# Mutating a nanobody against a Lactococcus lysozyme

The target was a Lactococcus lysozyme, possibly just one domain of it: MKVGTKGLNLIKEYEGCRLTAYDIGDGMITIGWGHAESKSSTSLVAGVTTWSQAKADAQLVSDLVSYENAVSGFFTRSFNQSQFDALVSFAYNLGGGVFDKYGWSRTASDSWICSQMILYV

The starting binder was a nanobody (VHH): DVQLVESGGGLVHPGGSLRLSCAASGRTDSIKLMGWFRQAPGKDREFVAAINLIFGVTYYADSVQGRFTISRDNDKNSVYLQMNSLKPEDTAVYYCAAAKRFTSYRRLDEADYWGRGTQVTVSS

This is the structural model for those sequences.
Amino acid sequence: MKVGTKGLNLIKEYEGCRLTAYDIGDGMITIGWGHAESKSSTSLVAGVTTWSQAKADAQLVSDLVSYENAVSGFFTRSFNQSQFDALVSFAYNLGGGVFDKYGWSRTASDSWICSQMILYV
Amino acid sequence: DVQLVESGGGLVHPGGSLRLSCAASGRTDSIKLMGWFRQAPGKDREFVAAINLIFGVTYYADSVQGRFTISRDNDKNSVYLQMNSLKPEDTAVYYCAAAKRFTSYRRLDEADYWGRGTQVTVSS
Repeated sequence: MKVGTKGLNLIKEYEGCRLTAYDIGDGMITIGWGHAESKSSTSLVAGVTTWSQAKADAQLVSDLVSYENAVSGFFTRSFNQSQFDALVSFAYNLGGGVFDKYGWSRTASDSWICSQMILYV
Repeated sequence: DVQLVESGGGLVHPGGSLRLSCAASGRTDSIKLMGWFRQAPGKDREFVAAINLIFGVTYYADSVQGRFTISRDNDKNSVYLQMNSLKPEDTAVYYCAAAKRFTSYRRLDEADYWGRGTQVTVSS
């Protein structure tokens, strides 16, 4: 299952976009819609590397694949598009291992998911 | 409209522990992200830890992973940094930051609200 347009817009709202690479001191270089690469292995240069808006948008879609897989691989129940988009947004913001880290059920109910996701409003 | 006040800094020996507090007051109802930066003399300010206040999820710089723990107290609009196994390299002014506009910790350097800092010194 893939994130829809509404889900992409939700993620963009919370991530914000910067088209010049930057470094906050966390060991990563960040650019676009929250795309991050380790300083030890990246060709990104803070303050120097720039992306077009189109590159940033394409990179977000590409980056989401692993988080889409994390949601689909963790849960054994099905979701509608809105639920899937929200879960991917949650994993993208918090890390692909978030469901295991916080002990979620693989069959978590709709009400449980809503109680964990203030952003799902 | 948000005020952040850090406390709990001090002088400790290597291997010691400190707990920093950051109290938020004012219009705190829409704060989405809080965290800590530090700056040692002659060095750039660097990220330490953050907590997403929507979900309670925590993030750490590699240099503090496993030694520091960020947590929150919802009733008091407070965030804490428990610092264990302190090293001389942890010596810095520690700043609390808070953001209403975003949830990504990688943007915390753009936070709207910053405290004045609290000094942590790790020395024999």

Residues are numbered sequentially along each chain, not by an antibody scheme. The structures and binding effects described here, however plausible, are only predictions.

## The site

In the starting model, the binder's CDR2 laid I54, F55 and V57 against a hydrophobic, helical patch formed by target F90, L94, Y102 and L119. CDR3 met more polar ground: target Y14 and E15 in a helix, R18 and D26 in loops, and T30 in a strand. Framework residue F47 lay against target I24.

## Round 1: F102M and D109A

The CDR3 mutations F102M and D109A together ranked higher than the start. F102 had only grazed target Y14, whereas the flexible methionine settled against target Y120. Alanine gave up the salt bridge from D109 to target R18, and binder N52 and S104 lost hydrogen bonds to target N93 and E15. The new hydrophobic contact may have outweighed these losses, though neither mutation was isolated here. Both entered the running best.

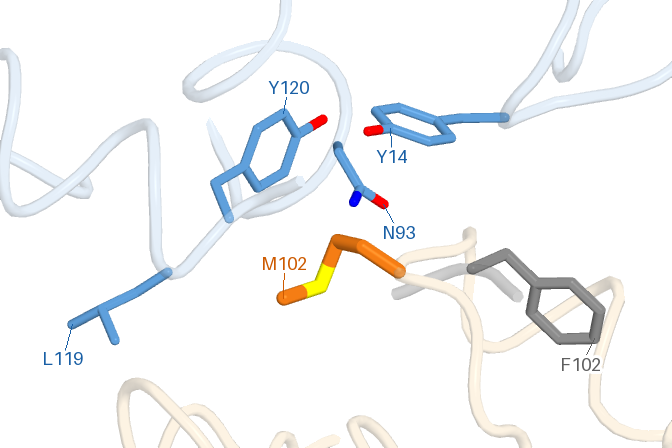
F102M near target Y14, N93, L119 and Y120, with the old binder laid onto the new pose; old side chains are gray, new ones orange and target residues blue. Only one of the repeated predictions is pictured each time, with dashes for its possible hydrogen bonds; the description keeps to bonds found in a majority of the models.

## Round 2: F55Q and R106W

F55Q in CDR2, combined with R106W in CDR3, ranked far lower, and the complex could not be modelled reliably. F55 had covered target F90, L94, L119 and Y120, a surface poorly suited to polar glutamine. R106 had lain along target I24 and T30, where a rigid indole might not fit. Either mutation could have been responsible.

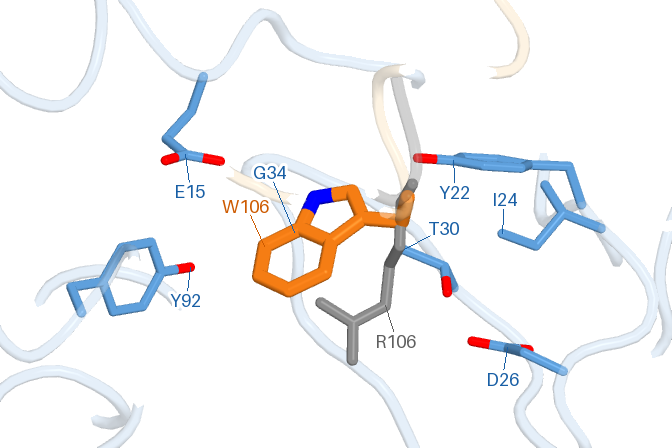
R106W among target E15, Y22, I24, D26 and T30.

## Round 3: N52L, S104Y and R107L

N52L in CDR2, with S104Y and R107L in CDR3, was computed to be strongly unfavorable. L52 pressed more closely on target L94, and Y104 reached target E15, T30 and G34. L107 touched target G16 and Y22, but lacked the arginine's hydrogen bond to the target E13 backbone. Binder F47 also lost its backbone bond to target I24, so the larger groups may have displaced other contacts.

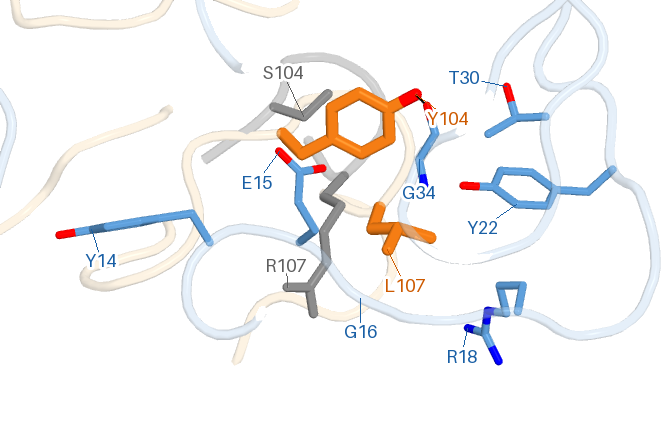
S104Y and R107L beside target E15, G16, Y22, T30 and G34.

## Round 4: V57P

The CDR2 mutation V57P ranked higher and joined the running best. Proline made less contact with target Y102 than valine had, so local packing did not explain the gain. Elsewhere, binder D62 formed hydrogen bonds to the backbone of target G25 and G27, and binder R106 to target T30, while F47 lost its bond to target I24. Proline restricts the backbone and may have reseated the binder.

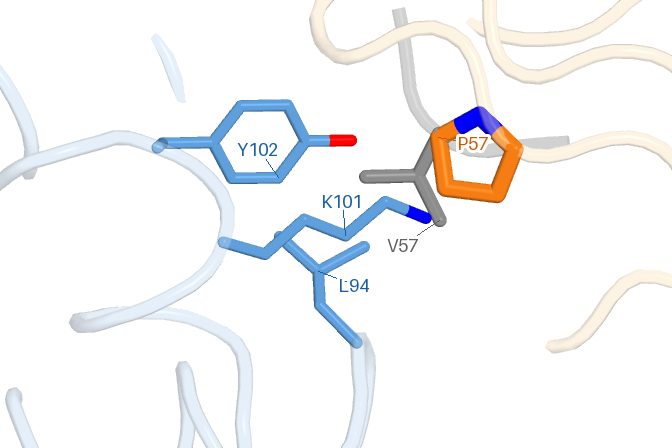
V57P near target L94, K101 and Y102.

## Round 5: N52W

With N52W in CDR2, the design ranked lower. Asparagine had just brushed target L94. Tryptophan lay against both target N93 and L94, but binder F55 lost its own contact with L94, suggesting that the new contact came at a neighbour's expense.

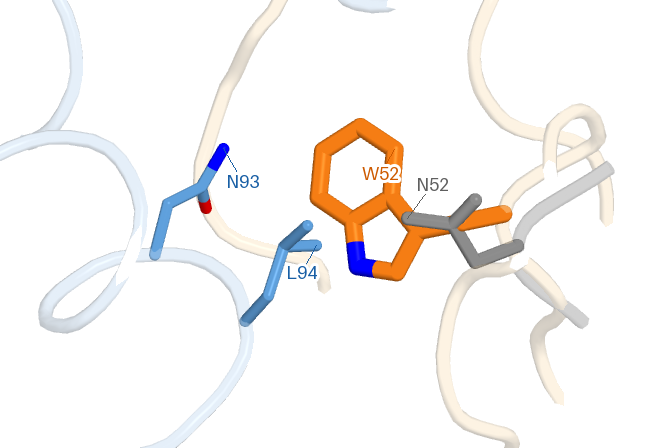
N52W beside target N93 and L94.

## Round 6: G56S, P57G and R101L

Combining G56S and P57G in CDR2 with R101L in CDR3 was computed to be very unfavorable. S56 reached target Y120, G57 grazed target L94, and L101 lost the arginine's faint contact with target E13. Meanwhile, binder M102 left Y120. Moving the flexible glycine along CDR2 and removing proline may have reshaped the loop.

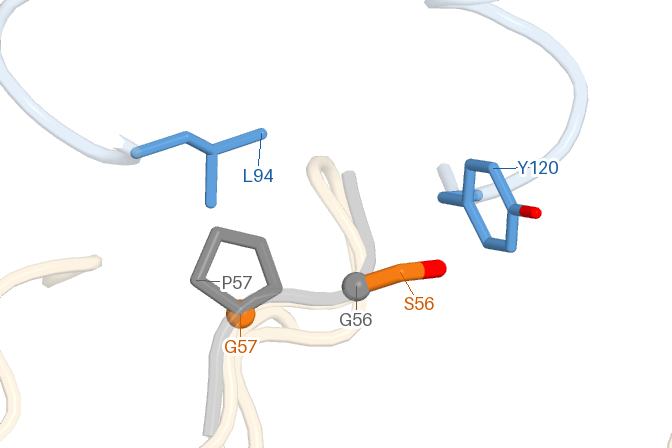
G56S and P57G near target L94 and Y120, with the old binder laid onto the new pose.

## Round 7: S104L

S104L in CDR3 ranked below the running best. Serine had lightly touched target Y14 and E15. Leucine leaned on E15, but binder R107 lost its packing there and binder M102 lost target Y120. A purely hydrophobic group was probably a poor neighbour for the glutamate.

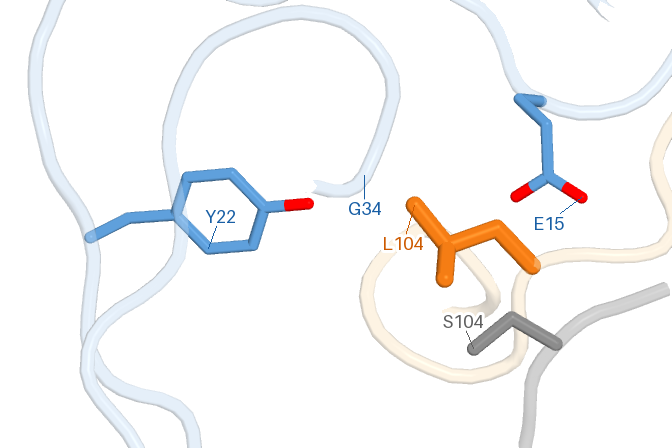
S104L near target E15, Y22 and G34.

## Round 8: P57V, A99K and S104H

P57V in CDR2, with A99K and S104H in CDR3, was computed to be favorable. Valine restored packing against target Y102, and binder F47 regained its backbone bond to target I24. Position 99 had no lasting contact before or after. H104 fitted against target E15 and N93, polar neighbours that plausibly suited its polar ring. The credit could not be divided, and all three mutations were carried forward.

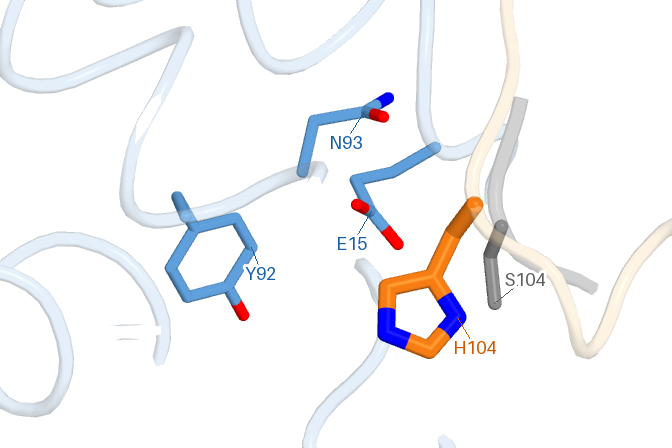
S104H beside target E15, Y92 and N93.

## Round 9: N52L

On its own, N52L in CDR2 ranked much lower and left no trustworthy model of the complex. N52 had only skimmed target L94, so the contacts did not explain so large a drop. Asparagine may have helped to hold the loop's shape.

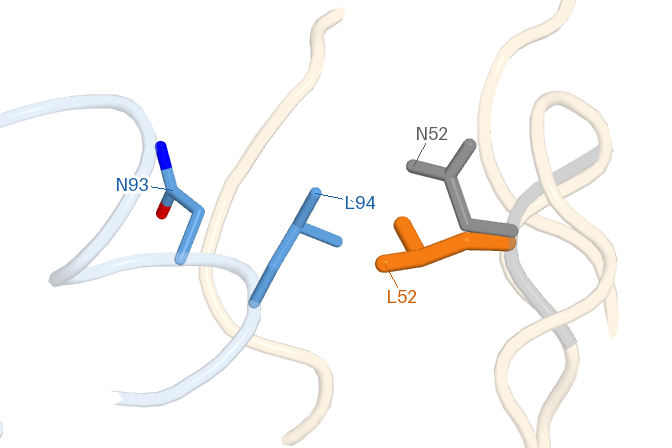
N52L near target N93 and L94.

## Round 10: T58P

The CDR2 mutation T58P was computed to be highly unfavorable. A faint contact with target Y102 became an equally faint one with target K101. More tellingly, binder F55, Y59 and H104 lost packing against target L119, L94 and N93, respectively. Proline lacks a backbone NH and probably distorted this stretch.

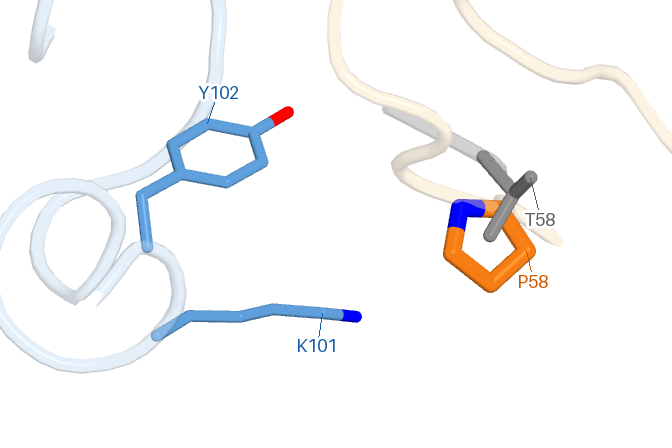
T58P near target K101 and Y102.

## Round 11: F55Y, G56Y and R106P

A design with F55Y and G56Y in CDR2 and R106P in CDR3 ranked far lower, and its placement on the target was uncertain. Y55 added a hydroxyl where phenylalanine had met the hydrophobic patch, and Y56 added bulk where glycine had grazed target Y102. Proline could replace neither the salt bridge from R106 to target D26 nor its hydrogen bond to target T30. Each was a plausible liability.

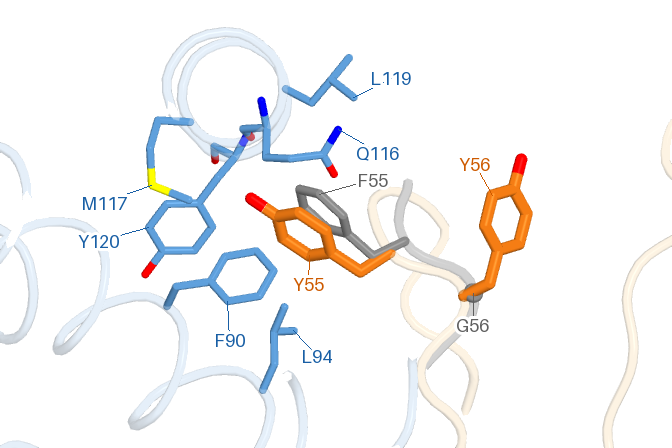
F55Y and G56Y near target F90, L94, L119 and Y120, with the variant laid onto the earlier design's pose.

## Round 12: V57Y, M102F and R106F

V57Y in CDR2, together with M102F and R106F in CDR3, was computed to be strongly unfavorable, and no dependable binding arrangement emerged. Aromatic rings replaced the valine against target Y102, the methionine against target Y120 and the arginine paired with target D26. Crowding, the lost charge or both may have mattered.

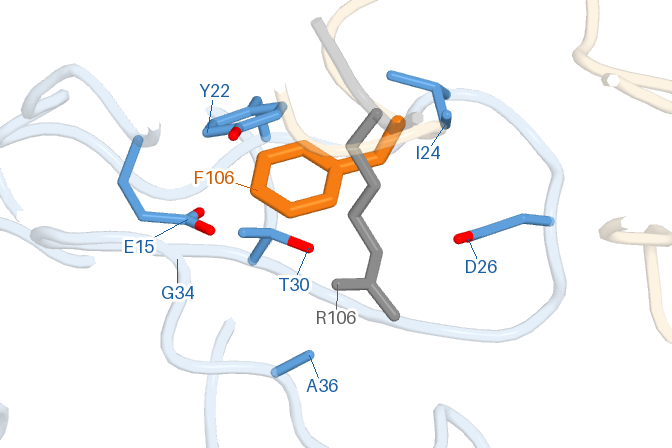
R106F near target I24, D26 and T30, with the variant laid onto the earlier design's pose.

## Round 13: N52I, R107S and A109V

N52I in CDR2, plus R107S and A109V in CDR3, ranked far below the running best. I52 moved closer against target L94, while binder Y59 lost its packing there. V109 touched target I24, as alanine had. S107 was apparently too short to keep the arginine's packing and backbone hydrogen bond with target E15, although its share of the drop was unknown.

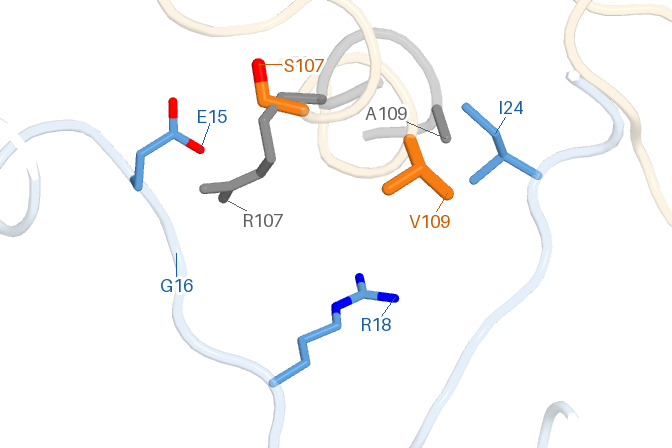
R107S and A109V near target E15, G16, R18 and I24.

## Round 14: M102F

Tested alone, the CDR3 reversion M102F was computed to be unfavorable. Phenylalanine kept the contact with target Y120 and added target N93 and L94, but binder Y59 lost its packing against L94. Methionine seemed to fit this space with less disturbance, supporting a contribution from it in round 1.

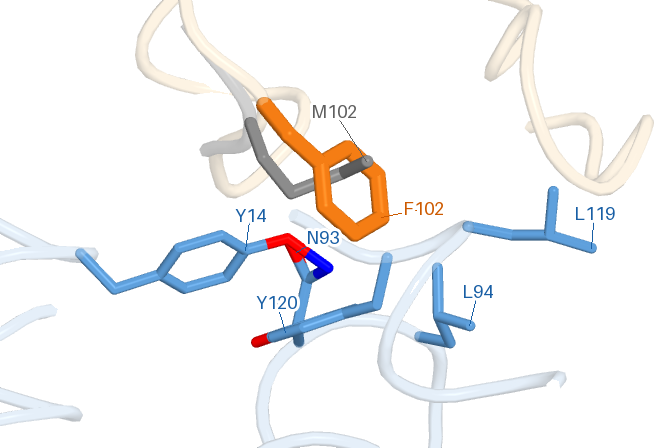
M102F among target Y14, N93, L94, L119 and Y120.

## Round 15: N52F, Y59R and R106H

The design ranked much lower with N52F and Y59R in CDR2 and R106H in CDR3. F52 rested against target L94, while R59 kept the tyrosine's hydrogen bond to the L94 backbone but lost its packing. H106 hydrogen-bonded to target Y22 and still touched target I24, yet gave up target D26 and T30. Shorter and mostly neutral, histidine was probably a poor substitute for arginine.

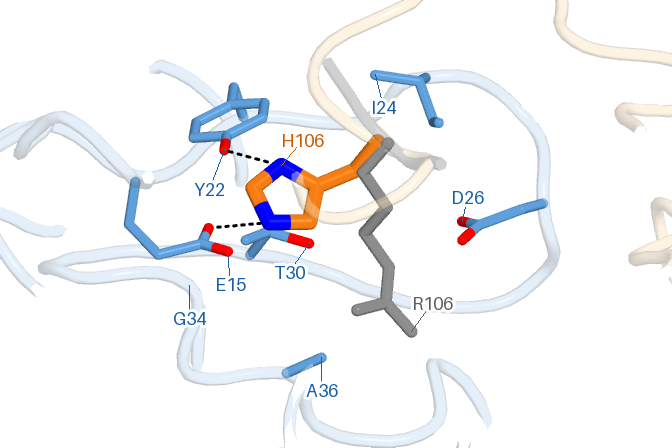
R106H among target Y22, I24, D26 and T30.

## Round 16: N52K, F55L and R101G

N52K and F55L in CDR2, with R101G in CDR3, were computed to be very unfavorable. K52 hydrogen-bonded to target N93 and lay against target L94, from which binder Y59 withdrew. The smaller L55 touched target F90 and Y102 but no longer covered L94, L119 or Y120. G101 lost the faint contact with target E13. The new polar bonds apparently could not offset these losses.

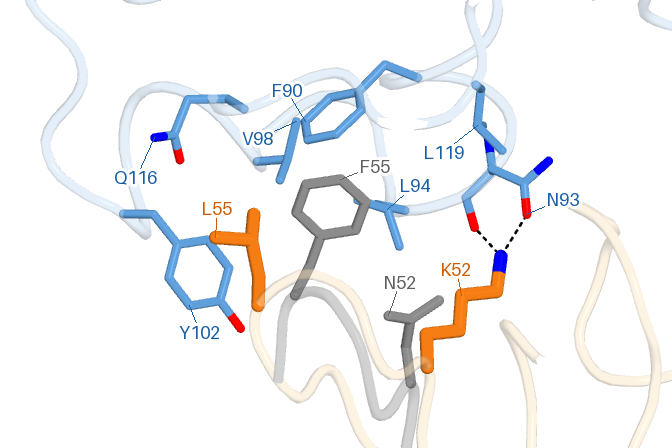
F55L and N52K near target F90, N93, L94, Y102 and L119.

## The final design

The round 8 design was best overall. It carried A99K, F102M, S104H and D109A, ranked far higher than the start and had a confidently predicted interface.

Its sequence was: DVQLVESGGGLVHPGGSLRLSCAASGRTDSIKLMGWFRQAPGKDREFVAAINLIFGVTYYADSVQGRFTISRDNDKNSVYLQMNSLKPEDTAVYYCAAKKRMTHYRRLAEADYWGRGTQVTVSS

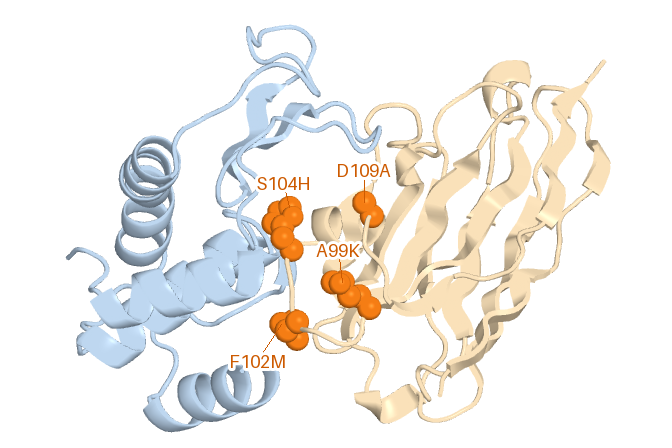
The whole final complex, with the target pale blue, the binder pale orange and side chains that differ from the start as orange spheres.

## What this target wants from a binder

On the hydrophobic patch, the predictions favored phenylalanine at binder position 55, covering target F90, L94, L119 and Y120. Around it, they favored I54 against target L119, a compact valine or proline at 57, Y59 against target L94 and flexible M102 against target Y120.

On the polar side, the favored design set R106 against target D26 and T30, H104 and R107 against target E15, and E110 against target R18. Binder Y105 and framework F47, A61 and D62 held the target's I24–G27 loop. Every design that replaced F55 or R106 ranked far lower, although each carried other mutations too.

The predictions argued against replacing binder N52, and against proline at 58, leucine at 104 and phenylalanine at 102. Added contacts often came with lost ones nearby, so the favored side chains were those that fitted while leaving the rest of the interface largely in place.